Point mutations in a nanobody designed against a Shewanella NIPSNAP domain-containing protein

The target is a NIPSNAP domain-containing protein from Shewanella, possibly a single domain of it.

Target sequence: MNVTCHVKYIINPDMIEEFEHYAQLWIPLVEKFGGQHHGYFLPSEGANDIALALFSFPSLADYETYRNESANDADCLAAFDYAKKHKFILRYERNFMRPILN

Starting nanobody, numbered sequentially along the chain: QVQLVESGGGLVQAGGTLKLSCAASGSISSLFTMAWYRQAPGKQRELVASIFKIGVTYYADSVKGRFTISKDNAENTLYLRMNSLKPEDTAVYYCKASNYRRGLYTEYWGQGTQVTVSS

Co-folded model of the target and the binder:
């Protein structure tokens, strides 16, 4: 794994349960397309509206393939619809990083 | 390995109701997703409804409000209750299950059951 996607979410703090369900869908779905999911990290102490996700792919090309294939995948479309319907994600930013992992 | 068998299809008048069943040969409680697909003559197979292990459901726009997906983990059975049926709902309906285990993704498909809606 040579690239890690870091996603910072600003979420509606009244909809943490819905975001948690979304996270539970996406952990297996990222792995379906060859990614390694390192987990979601939800508000605990401090800011009540920041969540993080970390997952890795062998390369940016493999990440691009994941994005293209997931856009037409029935399970991914259902997970996207869940977020679109409930609107618990207010904004997000993605950064692609070089991992140093154990 | 999961085998899926659909039942409950048939001929029904427009506006009528049908309930499809999909019996699984094994436990469904750990499956990541179960779903109903349909294929009309001359068309591509399309997703109708799905249900995730955690209970999140999805419906295609064409069936939303009319169809209800559910499952019974004790009976290892997936259901599709179809209300207010239209001639456009005529298709072969397929049960699908998907499983995910640590880097392994598998799909299982049923044989299909015919639903015919007369005008």
């Amino acid at each position: 794994m040579n690239v890690t996607c870091h996603v910072k979410y600003i979420i509606n703090p009244d909809m943490i349960e819905e975001f948690e369900h979304y996270a539970q869908l996406w952990i297996p779905l990222v792995e379906k397309f060859g990614g390694q999911h390192h987990g979601y990290f939800l508000p605990s102490e401090g800011a009540n509206d920041i969540a993080l996700a970390l997952f890795s792919f062998p390369s940016l090309a493999d990440y691009e393939t994941y994005r293209n294939e997931s856009a037409n995948d029935a399970d991914c479309l259902a997970a996207f619809d869940y977020a679109k319907k409930h609107k618990f994600i207010l904004r997000y930013e993605r950064n692609f990083m070089r991992p140093i992992l154990n | 390995q999961v085998q899926l068998v659909e039942s409950g299809g048939g001929l029904v008048q427009a506006g009528g109701t049908l309930k499809l069943s999909c019996a699984a040969s094994g436990s469904i409680s750990s499956l990541f997703t179960m779903a109903w697909y349909r294929q009309a003559p001359g068309k591509q197979r399309e997703l109708v409804a799905s249900i995730f292990k955690i209970g999140v459901t999805y419906y295609a726009d064409s069936v939303k409000g009319r169809f209800t997906i559910s499952k019974d983990n004790a009976e290892n059975t997936l259901y599709l209750r179809m209300n207010s049926l239209k001639p456009e709902d005529t298709a072969v309906y397929y049960c699908k299950a998907s499983n995910y285990r640590r880097g392994l993704y598998t799909e299982y498909w049923g044989q299909g059951t015919q639903v015919t809606v007369s005008s």

All structures and binding effects described here are inferred by computation rather than observed.

The first trial introduces p.Phe32Trp in the binder's CDR1, where phenylalanine contacts target Pro28, Leu29 and Asp75. Bearing this substitution, the binder is predicted to bind less strongly. Tryptophan touches target Leu25 and Pro28 but not Leu29 or Asp75, and neighbouring binder Thr33 also loses Asp75. The larger ring probably cannot settle where phenylalanine sits.

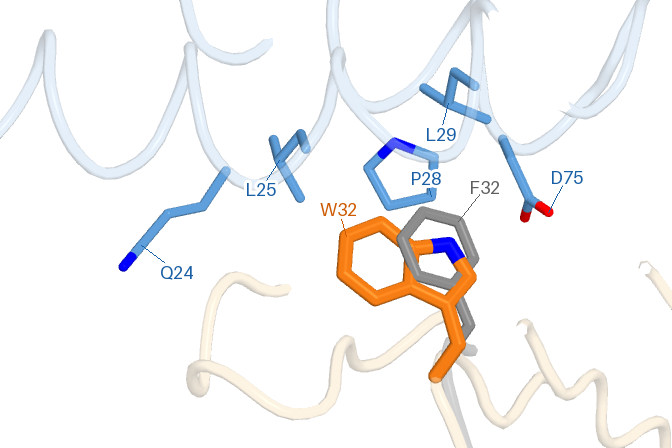
The p.Phe32Trp mutation near target Leu25, Pro28, Leu29 and Asp75, with the old side chain gray, the new one orange and target residues blue. Only one of the repeated predictions is pictured each time, with dashes for its possible hydrogen bonds; the text goes by what most predictions agree on, which may be fewer bonds.

Trial 2 places p.Thr33Lys in CDR1, at a threonine resting against target Asp75. The mutation renders the binder far less potent at binding in the prediction. No reliable bound arrangement emerges. Although lysine could in principle pair with aspartate, its long chain may not fit a space that suits threonine.

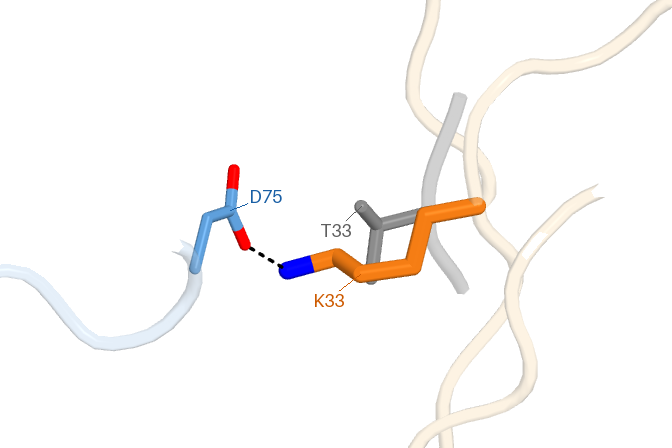
The p.Thr33Lys mutation beside target Asp75.

Trial 3 tests p.Tyr58Asn in CDR2, where tyrosine lies against target Ala78 and Asp81. With p.Tyr58Asn in place, predicted binding falls. Asparagine keeps Ala78 but no longer reaches Asp81, suggesting that a short amide covers this helical surface less well than a ring.

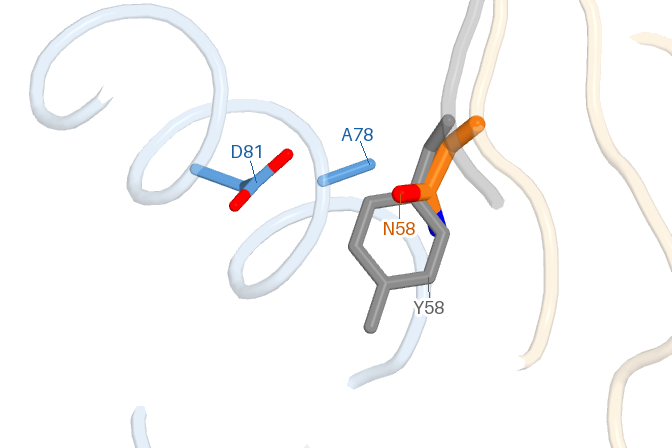
The p.Tyr58Asn mutation with target Ala78 and Asp81.

Trial 4 makes p.Tyr105Gln in CDR3, replacing a tyrosine that touches target Lys32. Bearing this substitution, the binder is expected to bind with about the same strength. Glutamine retains the Lys32 contact, and binder Arg102 now meets target Gln36. The tyrosine apparently offers little that cannot be replaced, and the starting design remains the current lead.

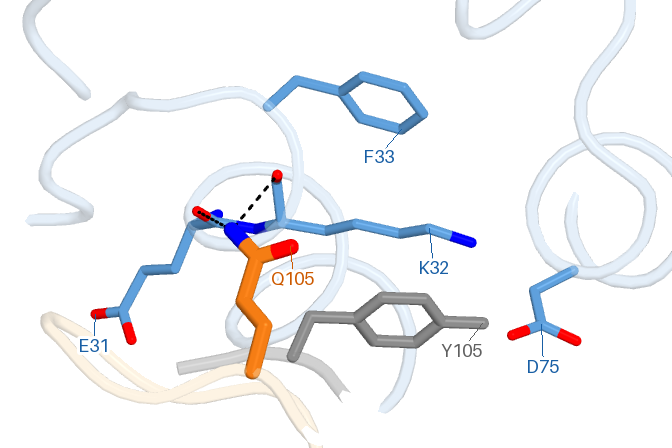
The p.Tyr105Gln mutation near target Glu31, Lys32, Phe33 and Asp75.

Trial 5 applies p.Phe32Met to the CDR1 ring that contacts target Pro28, Leu29 and Asp75. This renders the modelled binder much less potent at binding. Methionine holds only Pro28, and a new contact between binder Val56 and target Leu25 does not compensate. Hydrophobicity alone seems insufficient here, with a flat, rigid ring filling the site better than a flexible chain.

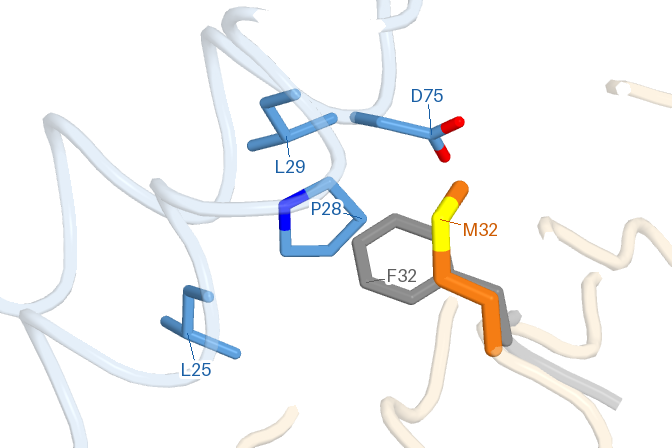
The p.Phe32Met mutation among target Leu25, Pro28, Leu29 and Asp75.

In trial 6, p.Tyr58Phe removes the hydroxyl from the CDR2 ring lying on target Ala78 and Asp81. With this mutation in place, computed binding stays roughly level. Phenylalanine preserves both contacts. Taken with the asparagine result, this suggests that the ring matters and the hydroxyl is dispensable. The current lead keeps its tyrosine.

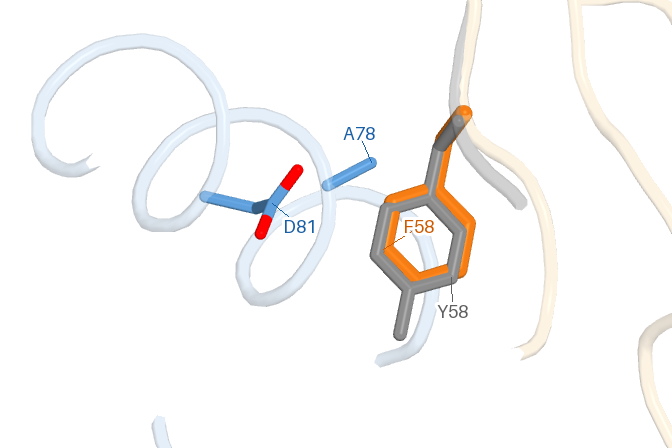
The p.Tyr58Phe mutation with target Ala78 and Asp81.

Trial 7 introduces p.Phe52Lys in CDR2, where phenylalanine spans target Leu25, Asp75 and Ala78. Bearing the lysine, the binder is predicted to bind far less strongly. The complex cannot be modelled with confidence. Placing a charge against leucine and alanine is probably costly, even with an aspartate nearby.

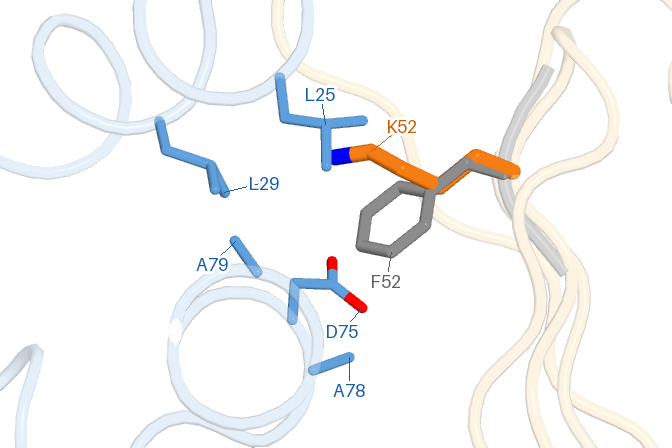
The p.Phe52Lys variant laid onto the current lead's pose, with target Leu25, Leu29, Asp75, Ala78 and Ala79.

In trial 8, p.Ile54Val shortens a CDR2 side chain that contacts target His21, Gln24 and Leu25. The mutation renders the binder more potent at binding in the prediction. Valine keeps His21 and Gln24, while target Leu25 is now met by binder Val56. Removing a methyl group may let the loop seat more comfortably while staying nonpolar. This variant becomes the current lead.

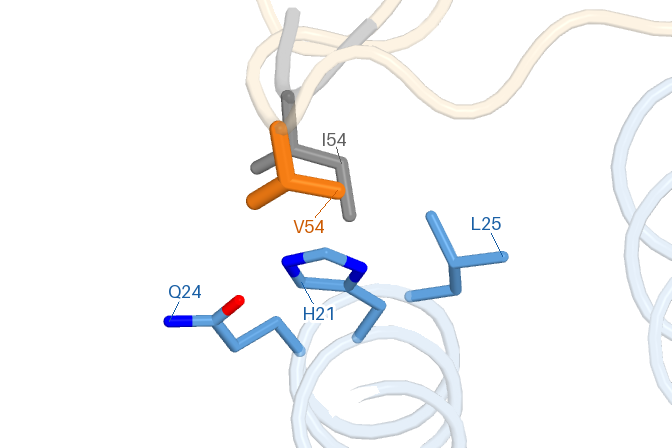
The p.Ile54Val mutation with target His21, Gln24 and Leu25.

Trial 9 makes p.Tyr105Phe at the CDR3 tyrosine beside target Lys32. With p.Tyr105Phe in place, predicted binding rises. Phenylalanine touches target Pro28 as well as Lys32, and binder Thr33 gains a hydrogen bond to target Asp75. A wholly nonpolar ring may nestle against the proline and the lysine's hydrocarbon stem better than polar-tipped tyrosine or glutamine. The current lead now carries both p.Ile54Val and p.Tyr105Phe.

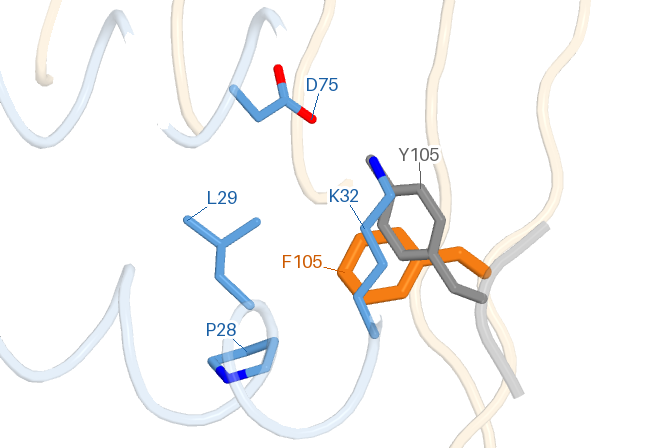
The p.Tyr105Phe mutation near target Pro28, Leu29, Lys32 and Asp75.

Trial 10 tests p.Phe52Leu at the CDR2 ring bridging target Leu25, Asp75 and Ala78. Bearing this substitution, the binder is expected to bind less strongly. Leucine retains Leu25 and Ala78 but loses Asp75, while binder Val54 picks up target Leu25. It likely suits the nonpolar surroundings but lacks the ring's reach.

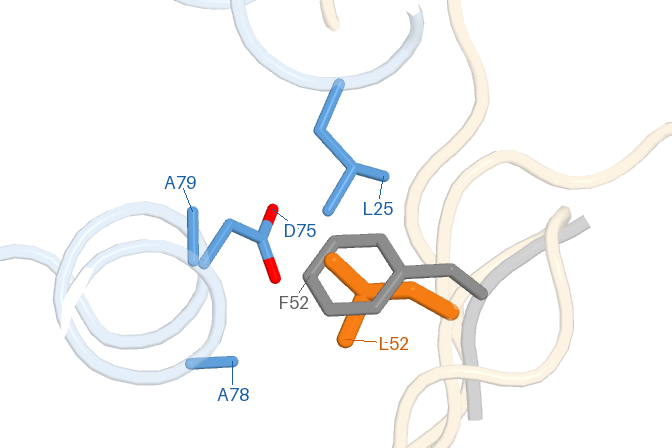
The p.Phe52Leu mutation among target Leu25, Asp75, Ala78 and Ala79.

Trial 11 applies p.Phe52Asp to the same phenylalanine, set against target Leu25, Asp75 and Ala78. This renders the modelled binder far less potent at binding. Aspartate gives up those contacts and hydrogen-bonds to target His21, while binder Val54 loses target Gln24 and binder Val56 loses target Leu25. Elsewhere, binder Leu47 touches target Ala74, and target Lys32 forms a salt bridge with binder Glu107 but lies near the like charge of binder Lys96. The interface appears to shift, and this position seems to tolerate neither charge.

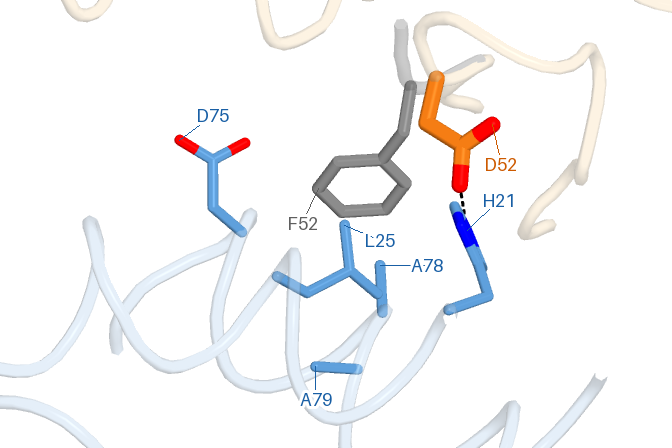
The p.Phe52Asp mutation with target His21, Leu25, Asp75, Ala78 and Ala79.

Trial 12 introduces p.Ser50Trp in CDR2, where serine only grazes target Ala78. With p.Ser50Trp in place, computed binding falls sharply. Tryptophan rests on Ala78, but binder Phe32, Thr33 and Phe52 all lose their packing against target Asp75, which forms a salt bridge with binder Lys96. Binder Val56 reaches target His21, and binder Lys64 comes near the like-charged target Lys85. The bulky ring probably wedges the binder out of its former position.

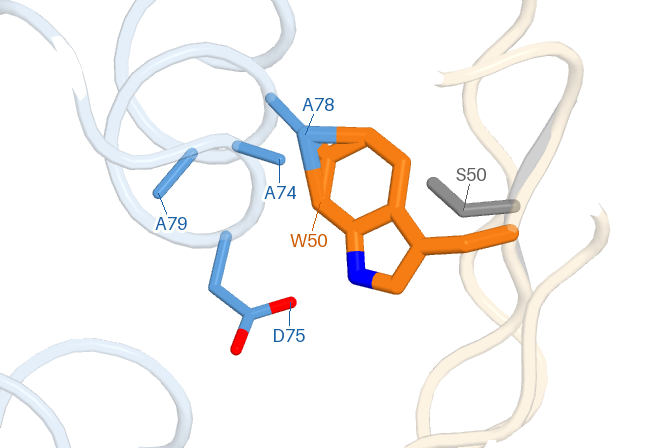
The p.Ser50Trp mutation near target Ala74, Asp75, Ala78 and Ala79.

Trial 13 makes p.Tyr100Glu in CDR3, where tyrosine touches target Pro28 and Glu31 and hydrogen-bonds to the latter. Bearing the glutamate, the binder is predicted to bind with essentially unchanged strength. Only the Pro28 contact remains. The contacts do not explain this tolerance, though the bond to Glu31 may simply be worth little. The current lead is retained.

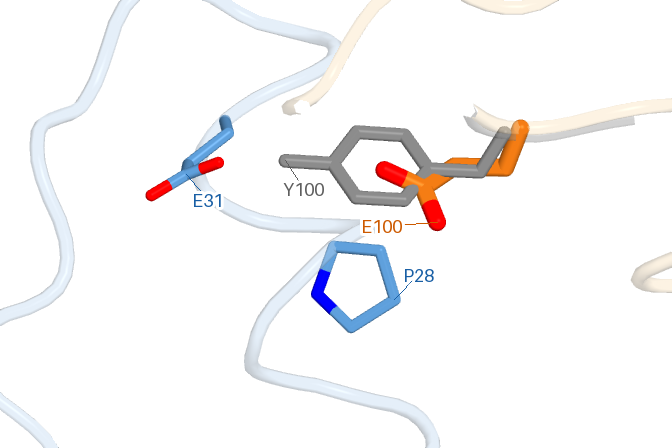
The p.Tyr100Glu mutation with target Pro28 and Glu31.

Trial 14 tests p.Phe32Ser in CDR1, where the current lead's phenylalanine contacts target Leu25, Pro28, Leu29 and Asp75. The mutation renders the binder much less potent at binding in the prediction. Serine makes no lasting contact, binder Thr33 loses its hydrogen bond to target Asp75, and binder Phe105 leaves target Pro28. Binder Tyr100 moves against target Leu29 and Lys32, switching its hydrogen bond from target Glu31 to Asp75. The missing ring appears to have organized its neighbours as well as filling space.

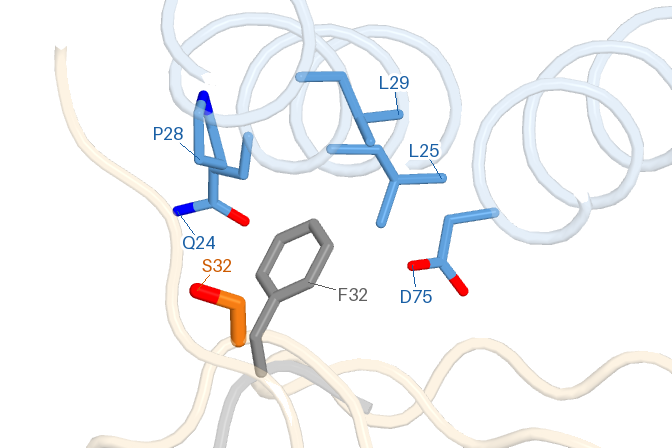
The p.Phe32Ser mutation among target Gln24, Leu25, Pro28, Leu29 and Asp75.

In trial 15, p.Val56Ala trims a CDR2 valine that touches target Leu25 and Tyr82. With this mutation in place, predicted binding drops steeply. Alanine keeps Tyr82 but cannot reach Leu25, so valine's methyl groups probably complete the hydrophobic packing between these residues.

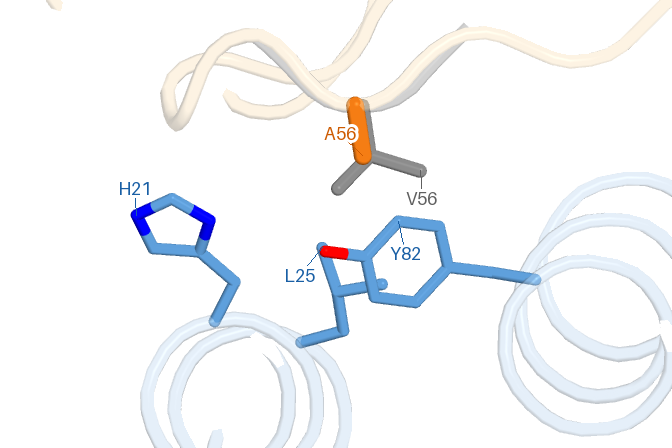
The p.Val56Ala mutation with target His21, Leu25 and Tyr82.

Trial 16 introduces p.Val54Ser at the CDR2 valine lying against target His21 and Gln24. Bearing this substitution, the binder is expected to bind far less strongly. Serine only brushes His21, and binder Val56 loses target Leu25. Valine improves on isoleucine here, but serine is probably too small and polar to hold the loop against the helix.

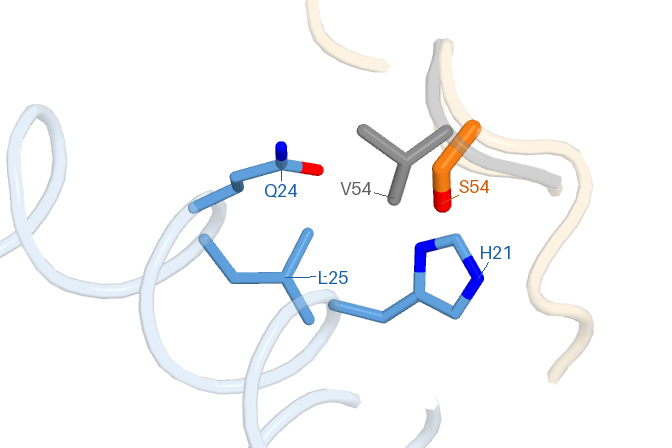
The p.Val54Ser mutation with target His21, Gln24 and Leu25.

The best design overall combines p.Ile54Val and p.Tyr105Phe. It is predicted to bind far more strongly than the starting nanobody, with a confidently modelled interface.

Final sequence: QVQLVESGGGLVQAGGTLKLSCAASGSISSLFTMAWYRQAPGKQRELVASIFKVGVTYYADSVKGRFTISKDNAENTLYLRMNSLKPEDTAVYYCKASNYRRGLFTEYWGQGTQVTVSS

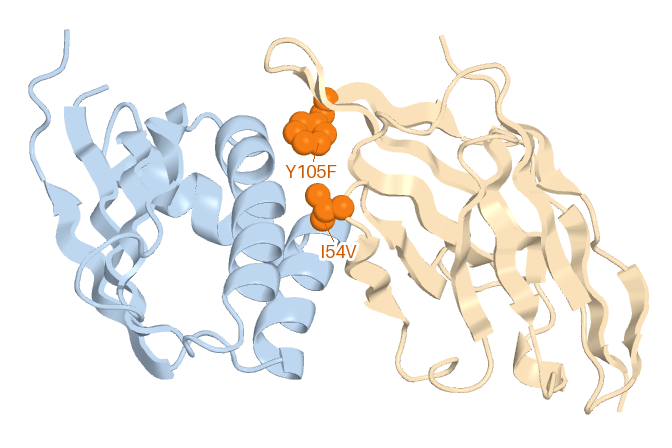
The whole final complex, with the target pale blue, the binder pale orange and the side chains changed by p.Ile54Val and p.Tyr105Phe as orange spheres.

The predictions favor a binder that lays closely fitted, mostly nonpolar side chains across the target's helical surface from His21 to Lys32 and from Asp75 to Tyr82. Binder Phe32 and Phe52 carry the centre of the interface, sharing target Leu25 and Asp75 and extending to Pro28, Leu29 and Ala78, and phenylalanine outperforms every replacement tried at either position. Valine is preferred at binder position 54, against target His21 and Gln24, and at 56, against target Leu25 and Tyr82. Binder position 58 favors an aromatic ring, with or without a hydroxyl, and 105 favors phenylalanine against target Pro28 and Lys32. Binder Thr33 suits target Asp75 as a compact hydrogen-bond partner, whereas position 100 accepts tyrosine or glutamate.

The predictions disfavor tryptophan at binder positions 32 and 50, smaller side chains than those retained at 32, 52, 54, 56 and 58, and either charge at 52. Lysine at 33 or 52 fares very poorly despite the nearby target Asp75, so fit appears to matter more at this site than opportunities for charge pairing.